Designing a nanobody against a bacterial cyclase

A phenylalanine on one of the target's strands, close to a run of glycines, marks the site where this nanobody is modelled to sit. The target is a bacterial cyclase, or possibly one domain of it.

Target sequence: MEKRVLFDFDIEFTNGGGIQGQKFRLDIEGDDISDEELAQYIVEDMRLLMVDKVSILNKKIINEKHKRQD

Starting nanobody: DVQLQESGGGLVQAGGSLRLSCAASGSTDDIQVRGWWRQAPGKEREFVARIDDGGNTVLADSVKGRFTISIDSAENTLALQMNRLKPEDTAVYYCFAIDEYMYWGQGTQVTVSS

Folding the sequences together gives this model.
């Protein structure tokens, strides 16, 4: 049974910009993932530069299958 | 999956205007955020602007008042209106979109001559 994390995020950039997302899902290998690990993953996965702050919001561990397989 | 194609780049004199377009195709119904990044020669990529699915916009400090971001959902096309262009706006402009993944276009060159 795969576990996933459901979360919202808010990213602020150093030039006054920002990006936010809602209801994002990520497969995790353990039973949980810290906000710090999740924030680092998002920045690396999206290859974001000039990040000032990442906020993880409404985090919840779920047992939901991927909506899109392969 | 989402495919993005930019257009509208070119050469323009300082003080002039350009309008960039980004056509999106594929599975676009779940896109939450669309926008633009740019990369000038010898510099790192920088955020320019984004618009969310509610029509709310955020622009970088250096382009506020000069650039406007909009979306035509009927044509599934993102636009960046660039006014009062400066030489420092010279860059490759990349369209991006976000659903569960982040997608990038190939980029379009904007060159502003003094």
């Amino acid at each position: 049974m795969e576990k996933r994390v459901l979360f919202d995020f808010d990213i602020e950039f150093t030039n006054g910009g920002g990006i936010q997302g809602q209801k994002f899902r990520l497969d995790i290998e353990g039973d949980d993932i810290s906000d710090e690990e999740l924030a680092q993953y998002i920045v690396e996965d999206m290859r974001l530069l000039m990040v000032d702050k990442v906020s993880i919001l409404n985090k919840k561990i779920i047992n939901e299958k991927h909506k899109r397989q392969d | 999956d989402v495919q993005l194609q930019e257009s509208g780049g070119g050469l323009v004199q300082a003080g002039g205007s350009l309008r960039l377009s980004c056509a999106a195709s594929g599975s676009t119904d779940d896109i939450q955020v669309r926008g633009w990044w740019r990369q000038a020669p010898g510099k790192e990529r920088e955020f320019v602007a984004r618009i969310d699915d509610g029509g709310n916009t955020v622009l970088a400090d250096s382009v506020k008042g000069r650039f406007t971001i909009s979306i035509d959902s009927a044509e599934n096309t993102l636009a960046l209106q660039m006014n009062r262009l400066k030489p420092e706006d010279t860059a490759v402009y990349y369209c991006f979109a976000i659903d569960e993944y982040m997608y990038w276009g190939q980029g379009t060159q904007v060159t502003v001559s003094s």

Nothing here has been measured: the structures and binding outcomes are all computational estimates. Residues are numbered sequentially along each chain, not by an antibody scheme. Every substitution is in the nanobody, and each variant is built on and compared with the running best, initially the starting design.

1. What does Q32->N/M102->A do? Q32 in CDR1 rests against target Q22 and hydrogen-bonds to its backbone, while M102 in CDR3 lies against target M46 and L48. The result is a large predicted loss. No reliable binding pose emerges. Shorter side chains may fail to reach these partners, though the two effects cannot be separated.

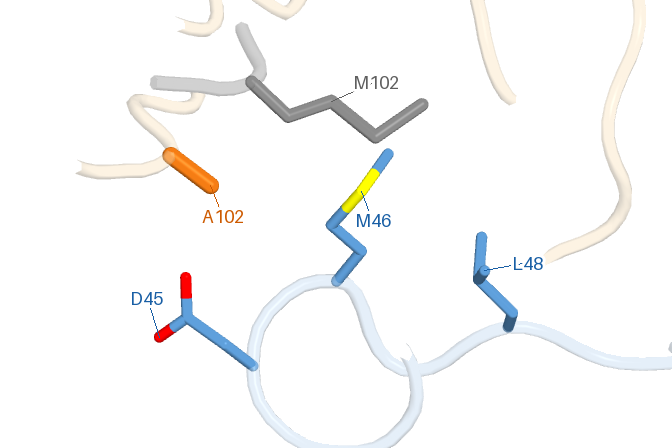
M102->A is shown with the old side chain gray, the new one orange, and target D45, M46 and L48 blue. Each close-up shows one of several predicted models, with close polar atoms joined by dashes; the text goes by what most predictions agree on, which may be fewer bonds.

2. How does F96->L fare? The ring of F96 in CDR3 sits against target I19. Computed binding goes down sharply. The complex cannot be placed with confidence, which suggests that leucine does not replace the ring's packing when its neighbors stay unchanged.

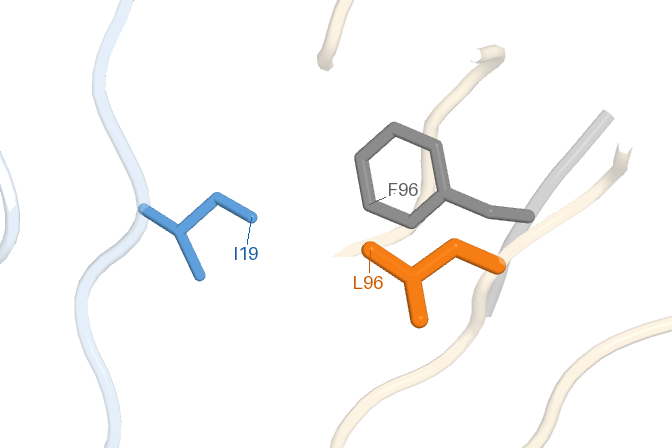
F96->L is shown beside target I19.

3. What follows from D99->G? D99 in CDR3 only grazes target F24. The substitution is computed to be unfavorable. Glycine grazes the same residue, so the contacts do not explain the loss, although a more flexible loop might.

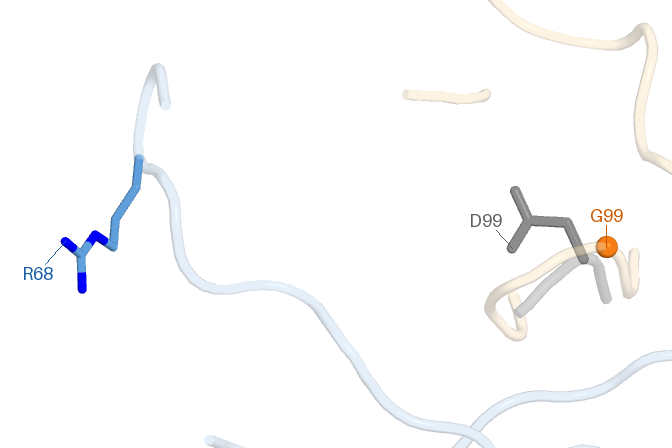
D99->G is shown with target R68.

4. Does Q32->I change anything? Q32 supplies the hydrogen bond to the backbone of target Q22. This variant is a much poorer predicted binder, with no dependable pose. An isoleucine side chain cannot form that bond, so the polar tip of glutamine probably matters here.

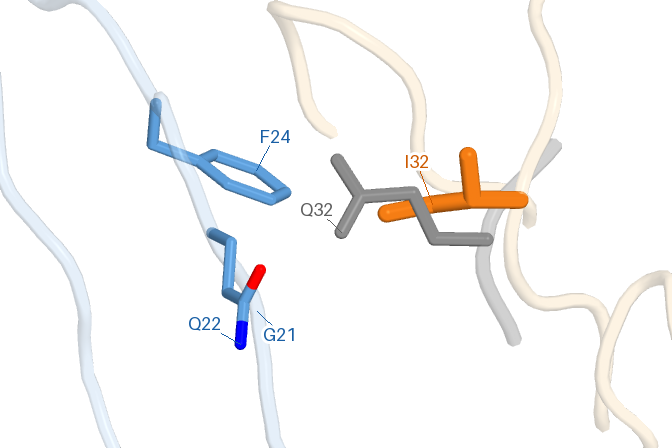
Q32->I appears with target G21, Q22 and F24.

5. What happens with I98->G? I98 in CDR3 nestles against target I19 and F24. Computed binding falls steeply, and the pose becomes uncertain. Removing the side chain likely leaves a gap against this hydrophobic patch, and it may also loosen the loop.

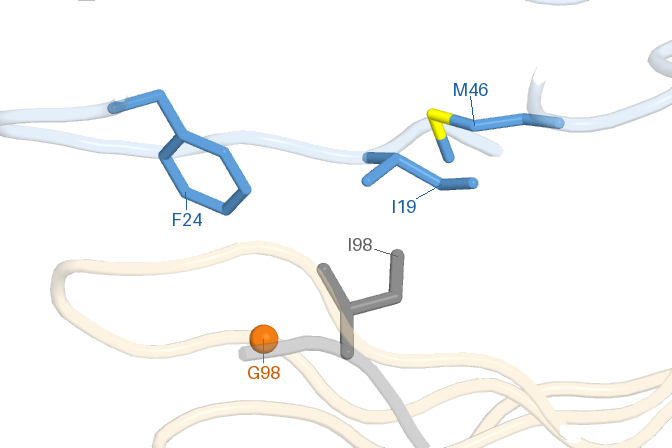
I98->G is drawn with target I19, F24 and M46.

6. How does V58->D/M102->P compare? V58 in CDR2 covers target G17, and M102 meets target M46 and L48. The pair is computed to be strongly unfavorable, leaving no trustworthy pose. Aspartate may bury a charge without a partner and proline may distort CDR3; either could be responsible.

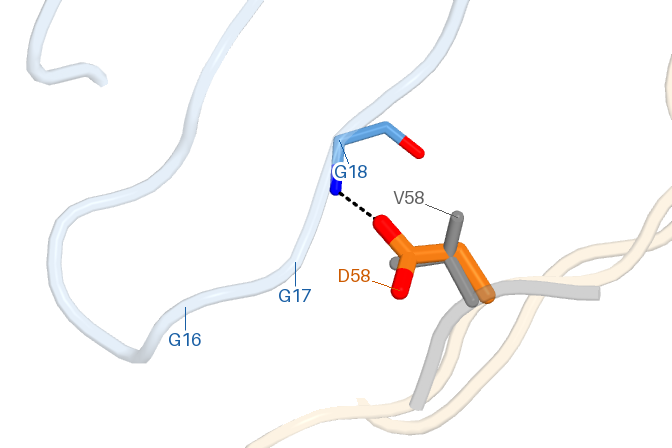
V58->D is shown by target G16, G17 and G18.

7. What comes of D52->E/E100->I? D52 in CDR2 has no consistent target contact, and E100 in CDR3 just brushes target F24 and R25. A large predicted loss follows. The pose is unresolved, and such slight original contacts do not account for the size of the drop.

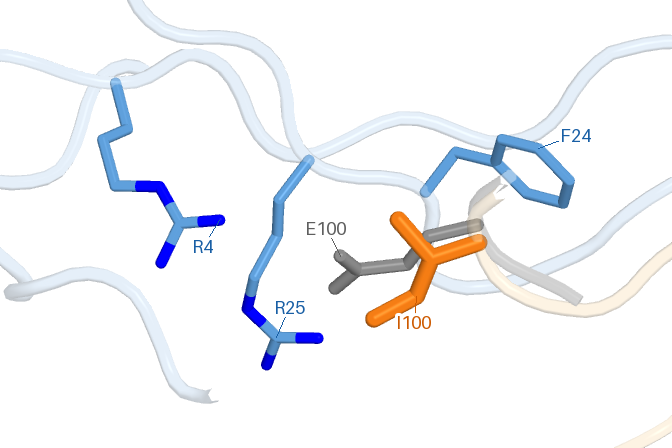
E100->I is overlaid on the earlier design's pose, with target R4, F24 and R25.

8. Where does E100->M/M102->L lead? E100 skims target F24 and R25, while M102 leans on target M46 and L48. Computed binding goes far down, without a convincing pose. Branched leucine may fit less well than flexible methionine, or position 100 may prefer a polar side chain.

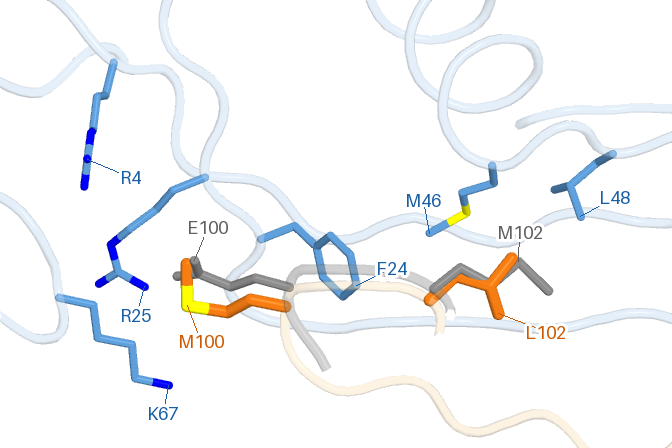
E100->M/M102->L is shown with target residues including F24, R25, M46 and L48.

9. What is the effect of D52->L? D52 makes no lasting contact with the target. Computed binding is essentially unchanged, and the starting design remains the running best. Leucine lightly touches target Q20 and the nanobody's R50 now meets target I19, but these additions apparently bring little net benefit.

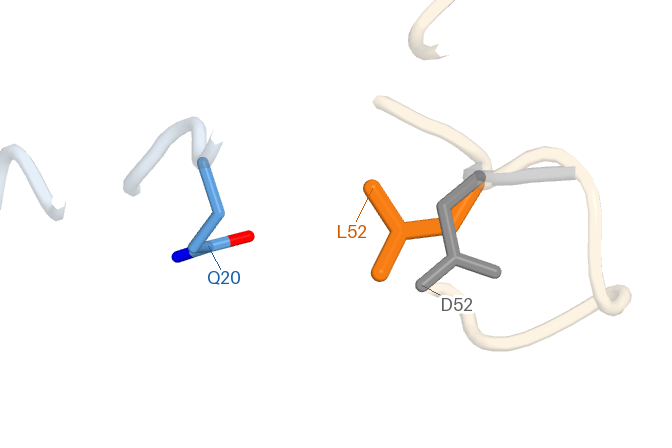
D52->L appears beside target Q20.

10. How does M102->H turn out? The methionine lies on the hydrophobic surface of target M46 and L48. The predicted loss is large, and no pose is well supported. Made alone, this substitution shows that the position is sensitive, probably because a rigid, polar ring suits that surface poorly.

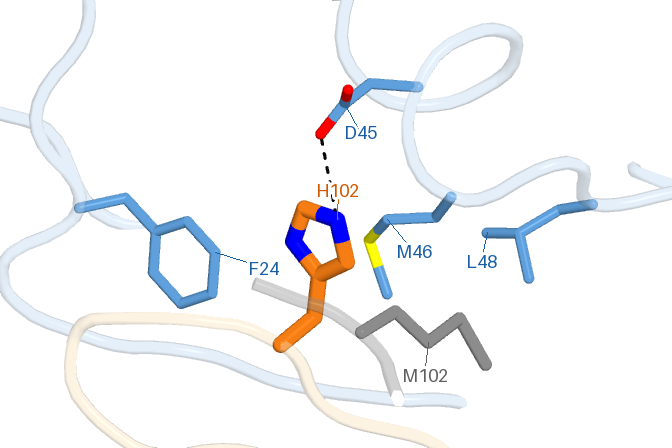
M102->H is drawn with target F24, D45, M46 and L48.

11. What does D99->G/Y101->L bring? D99 has only a glancing contact with target F24, and Y101, also in CDR3, has no regular partner on the target. The variant is a poorer predicted binder. Contacts at both positions stay as they were. D99->G is unfavorable alone, and leucine evidently does not rescue it.

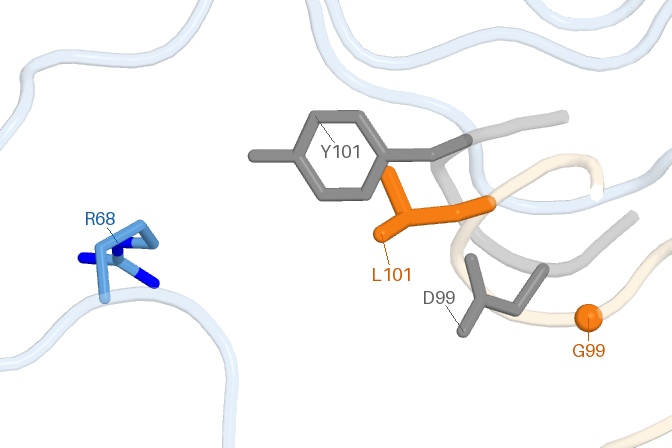
D99->G/Y101->L is shown with target R68.

12. What about V58->H/Y101->D? V58 rests on target G17, while Y101 does not steadily engage the target. Computed binding drops greatly, and the nanobody has no clear placement. Histidine may sit awkwardly on the glycine strand, but the new negative charge in CDR3 could also contribute.

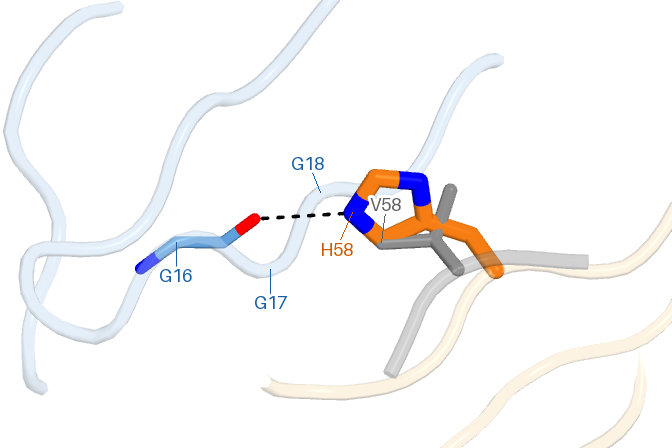
V58->H appears with target G16, G17 and G18.

13. How does V33->T/V58->L perform? V33 in CDR1 scarcely reaches target Q20, and V58 contacts target G17. This is a predicted gain, and the variant becomes the running best. T33 hydrogen-bonds to the backbone of target Q20, while L58 spans target G17 and G18. Glycines leave the strand's backbone exposed, which plausibly suits a longer aliphatic side chain, though either substitution could supply the gain.

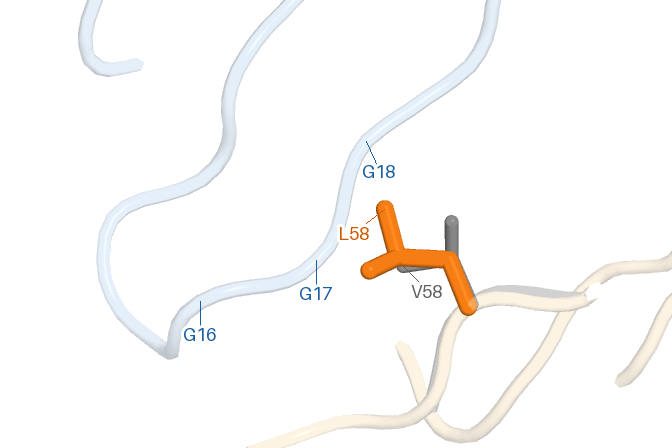
V58->L is shown against target G16, G17 and G18.

14. What results from D99->T/Y101->R? D99 brushes target F24, and Y101 lacks a persistent contact. Computed binding goes up, so both substitutions join the running best. T99 and R101 each only graze target F24, and the nanobody's T33 loses its hydrogen bond. The contacts do not explain the gain; a change in loop shape or charge might.

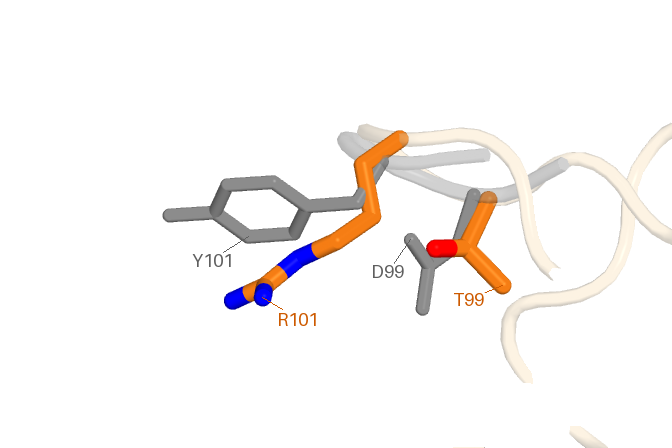
D99->T/Y101->R is shown with no target residue near enough to draw.

15. What happens with Q32->N/L58->F? Q32 bonds to the backbone of target Q22, and L58 covers target G17 and G18. The combination is computed to be highly unfavorable and yields no credible pose. Asparagine keeps the amide but may be too short, while phenylalanine may crowd the strand. Neither is tested alone.

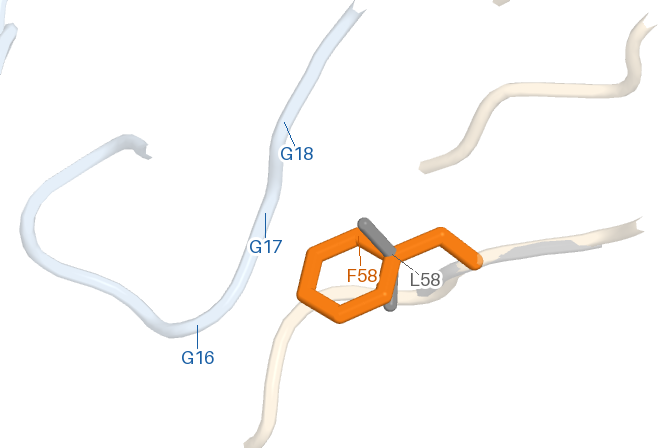
L58->F is overlaid on the earlier design's pose, with target G16, G17 and G18.

16. How does E100->Q fare? In the running best, E100 makes only faint contact with target F24. The substitution is computed to be favorable and is carried forward. Q100 hydrogen-bonds to the backbone of target K23. The likely reason is that an amide can donate a hydrogen bond to a backbone carbonyl, which a charged carboxylate cannot.

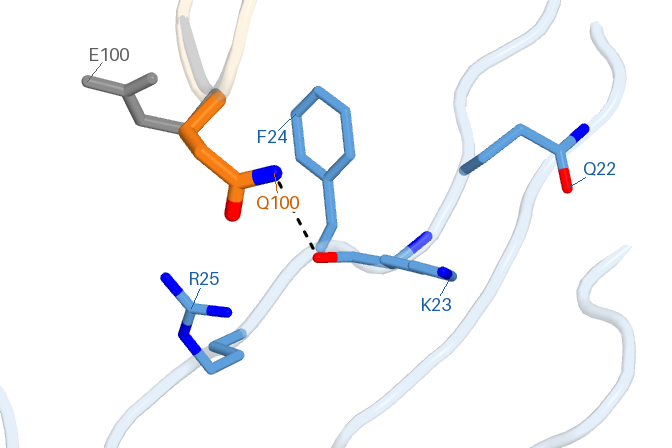
E100->Q is drawn with target Q22, K23, F24 and R25.

17. What does F96->A/I98->L do? Both original residues lie against target I19, and I98 also meets target F24. The variant is a better predicted binder and becomes the running best. A96 has no stable contact, but L98 reaches target M46 as well as I19 and F24. Elsewhere, nanobody T33 gains target I19, W37 trades target M50 for L48, E44 replaces E46 against target M50, and M102 releases target L48. This repacking may explain why losing the ring is tolerated here, unlike in F96->L, though neither substitution can take the credit alone.

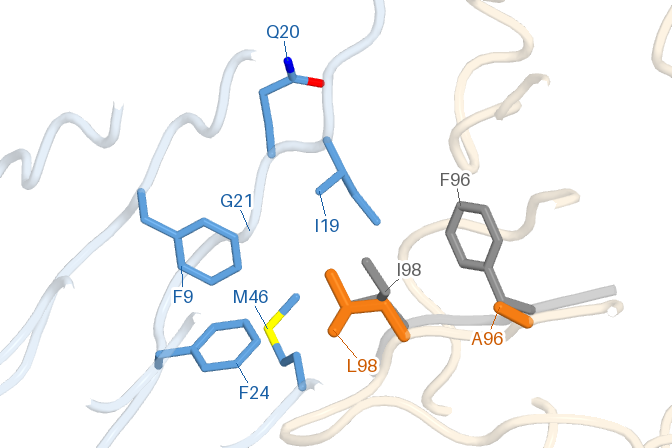
F96->A/I98->L is shown with target residues including I19, F24 and M46.

The overall best design carries V33->T/V58->L/F96->A/I98->L/D99->T/E100->Q/Y101->R. It is a far better predicted binder than the start, with a confidently modelled interface.

Final sequence: DVQLQESGGGLVQAGGSLRLSCAASGSTDDIQTRGWWRQAPGKEREFVARIDDGGNTLLADSVKGRFTISIDSAENTLALQMNRLKPEDTAVYYCAALTQRMYWGQGTQVTVSS

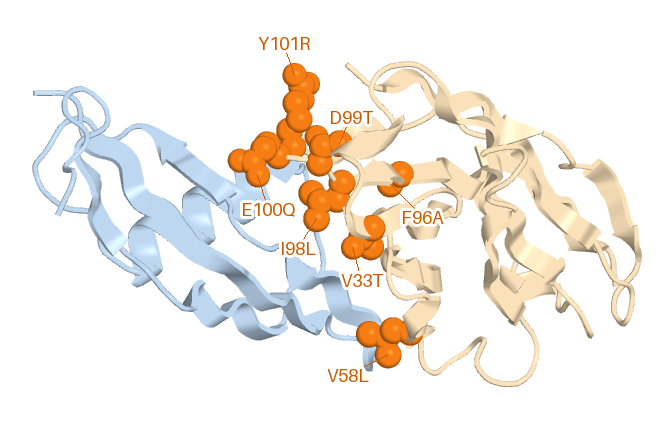
The final complex has the target in pale blue and the nanobody in pale orange, with side chains that differ from the start as orange spheres.

What does this target want from a binder? The predictions favor close hydrophobic packing, with nanobody L98 on target I19, F24 and M46, M102 on target M46, and L58 across target G17 and G18. Unchanged framework aromatics extend that surface: W37 meets target F13 and L48, F47 meets target F13 and G17, and W104 meets target L48.

They also favor hydrogen bonds to the target's backbone. Glutamine suits both position 32, which bonds to target Q22, and position 100, which in the final design bonds to target K23 and R25. Nanobody F47 and D61 bond to target N15, R45 to target R47 despite their like charges, and W104 to target M46, while R50 adds a bond to target Q20.

The predictions argue against replacing the nanobody's Q32 or M102, putting glycine at 98 or 99, or making F96->L on its own. Charged or aromatic residues at 58 and hydrophobic ones at 100 also look unpromising, although they appear only alongside other substitutions.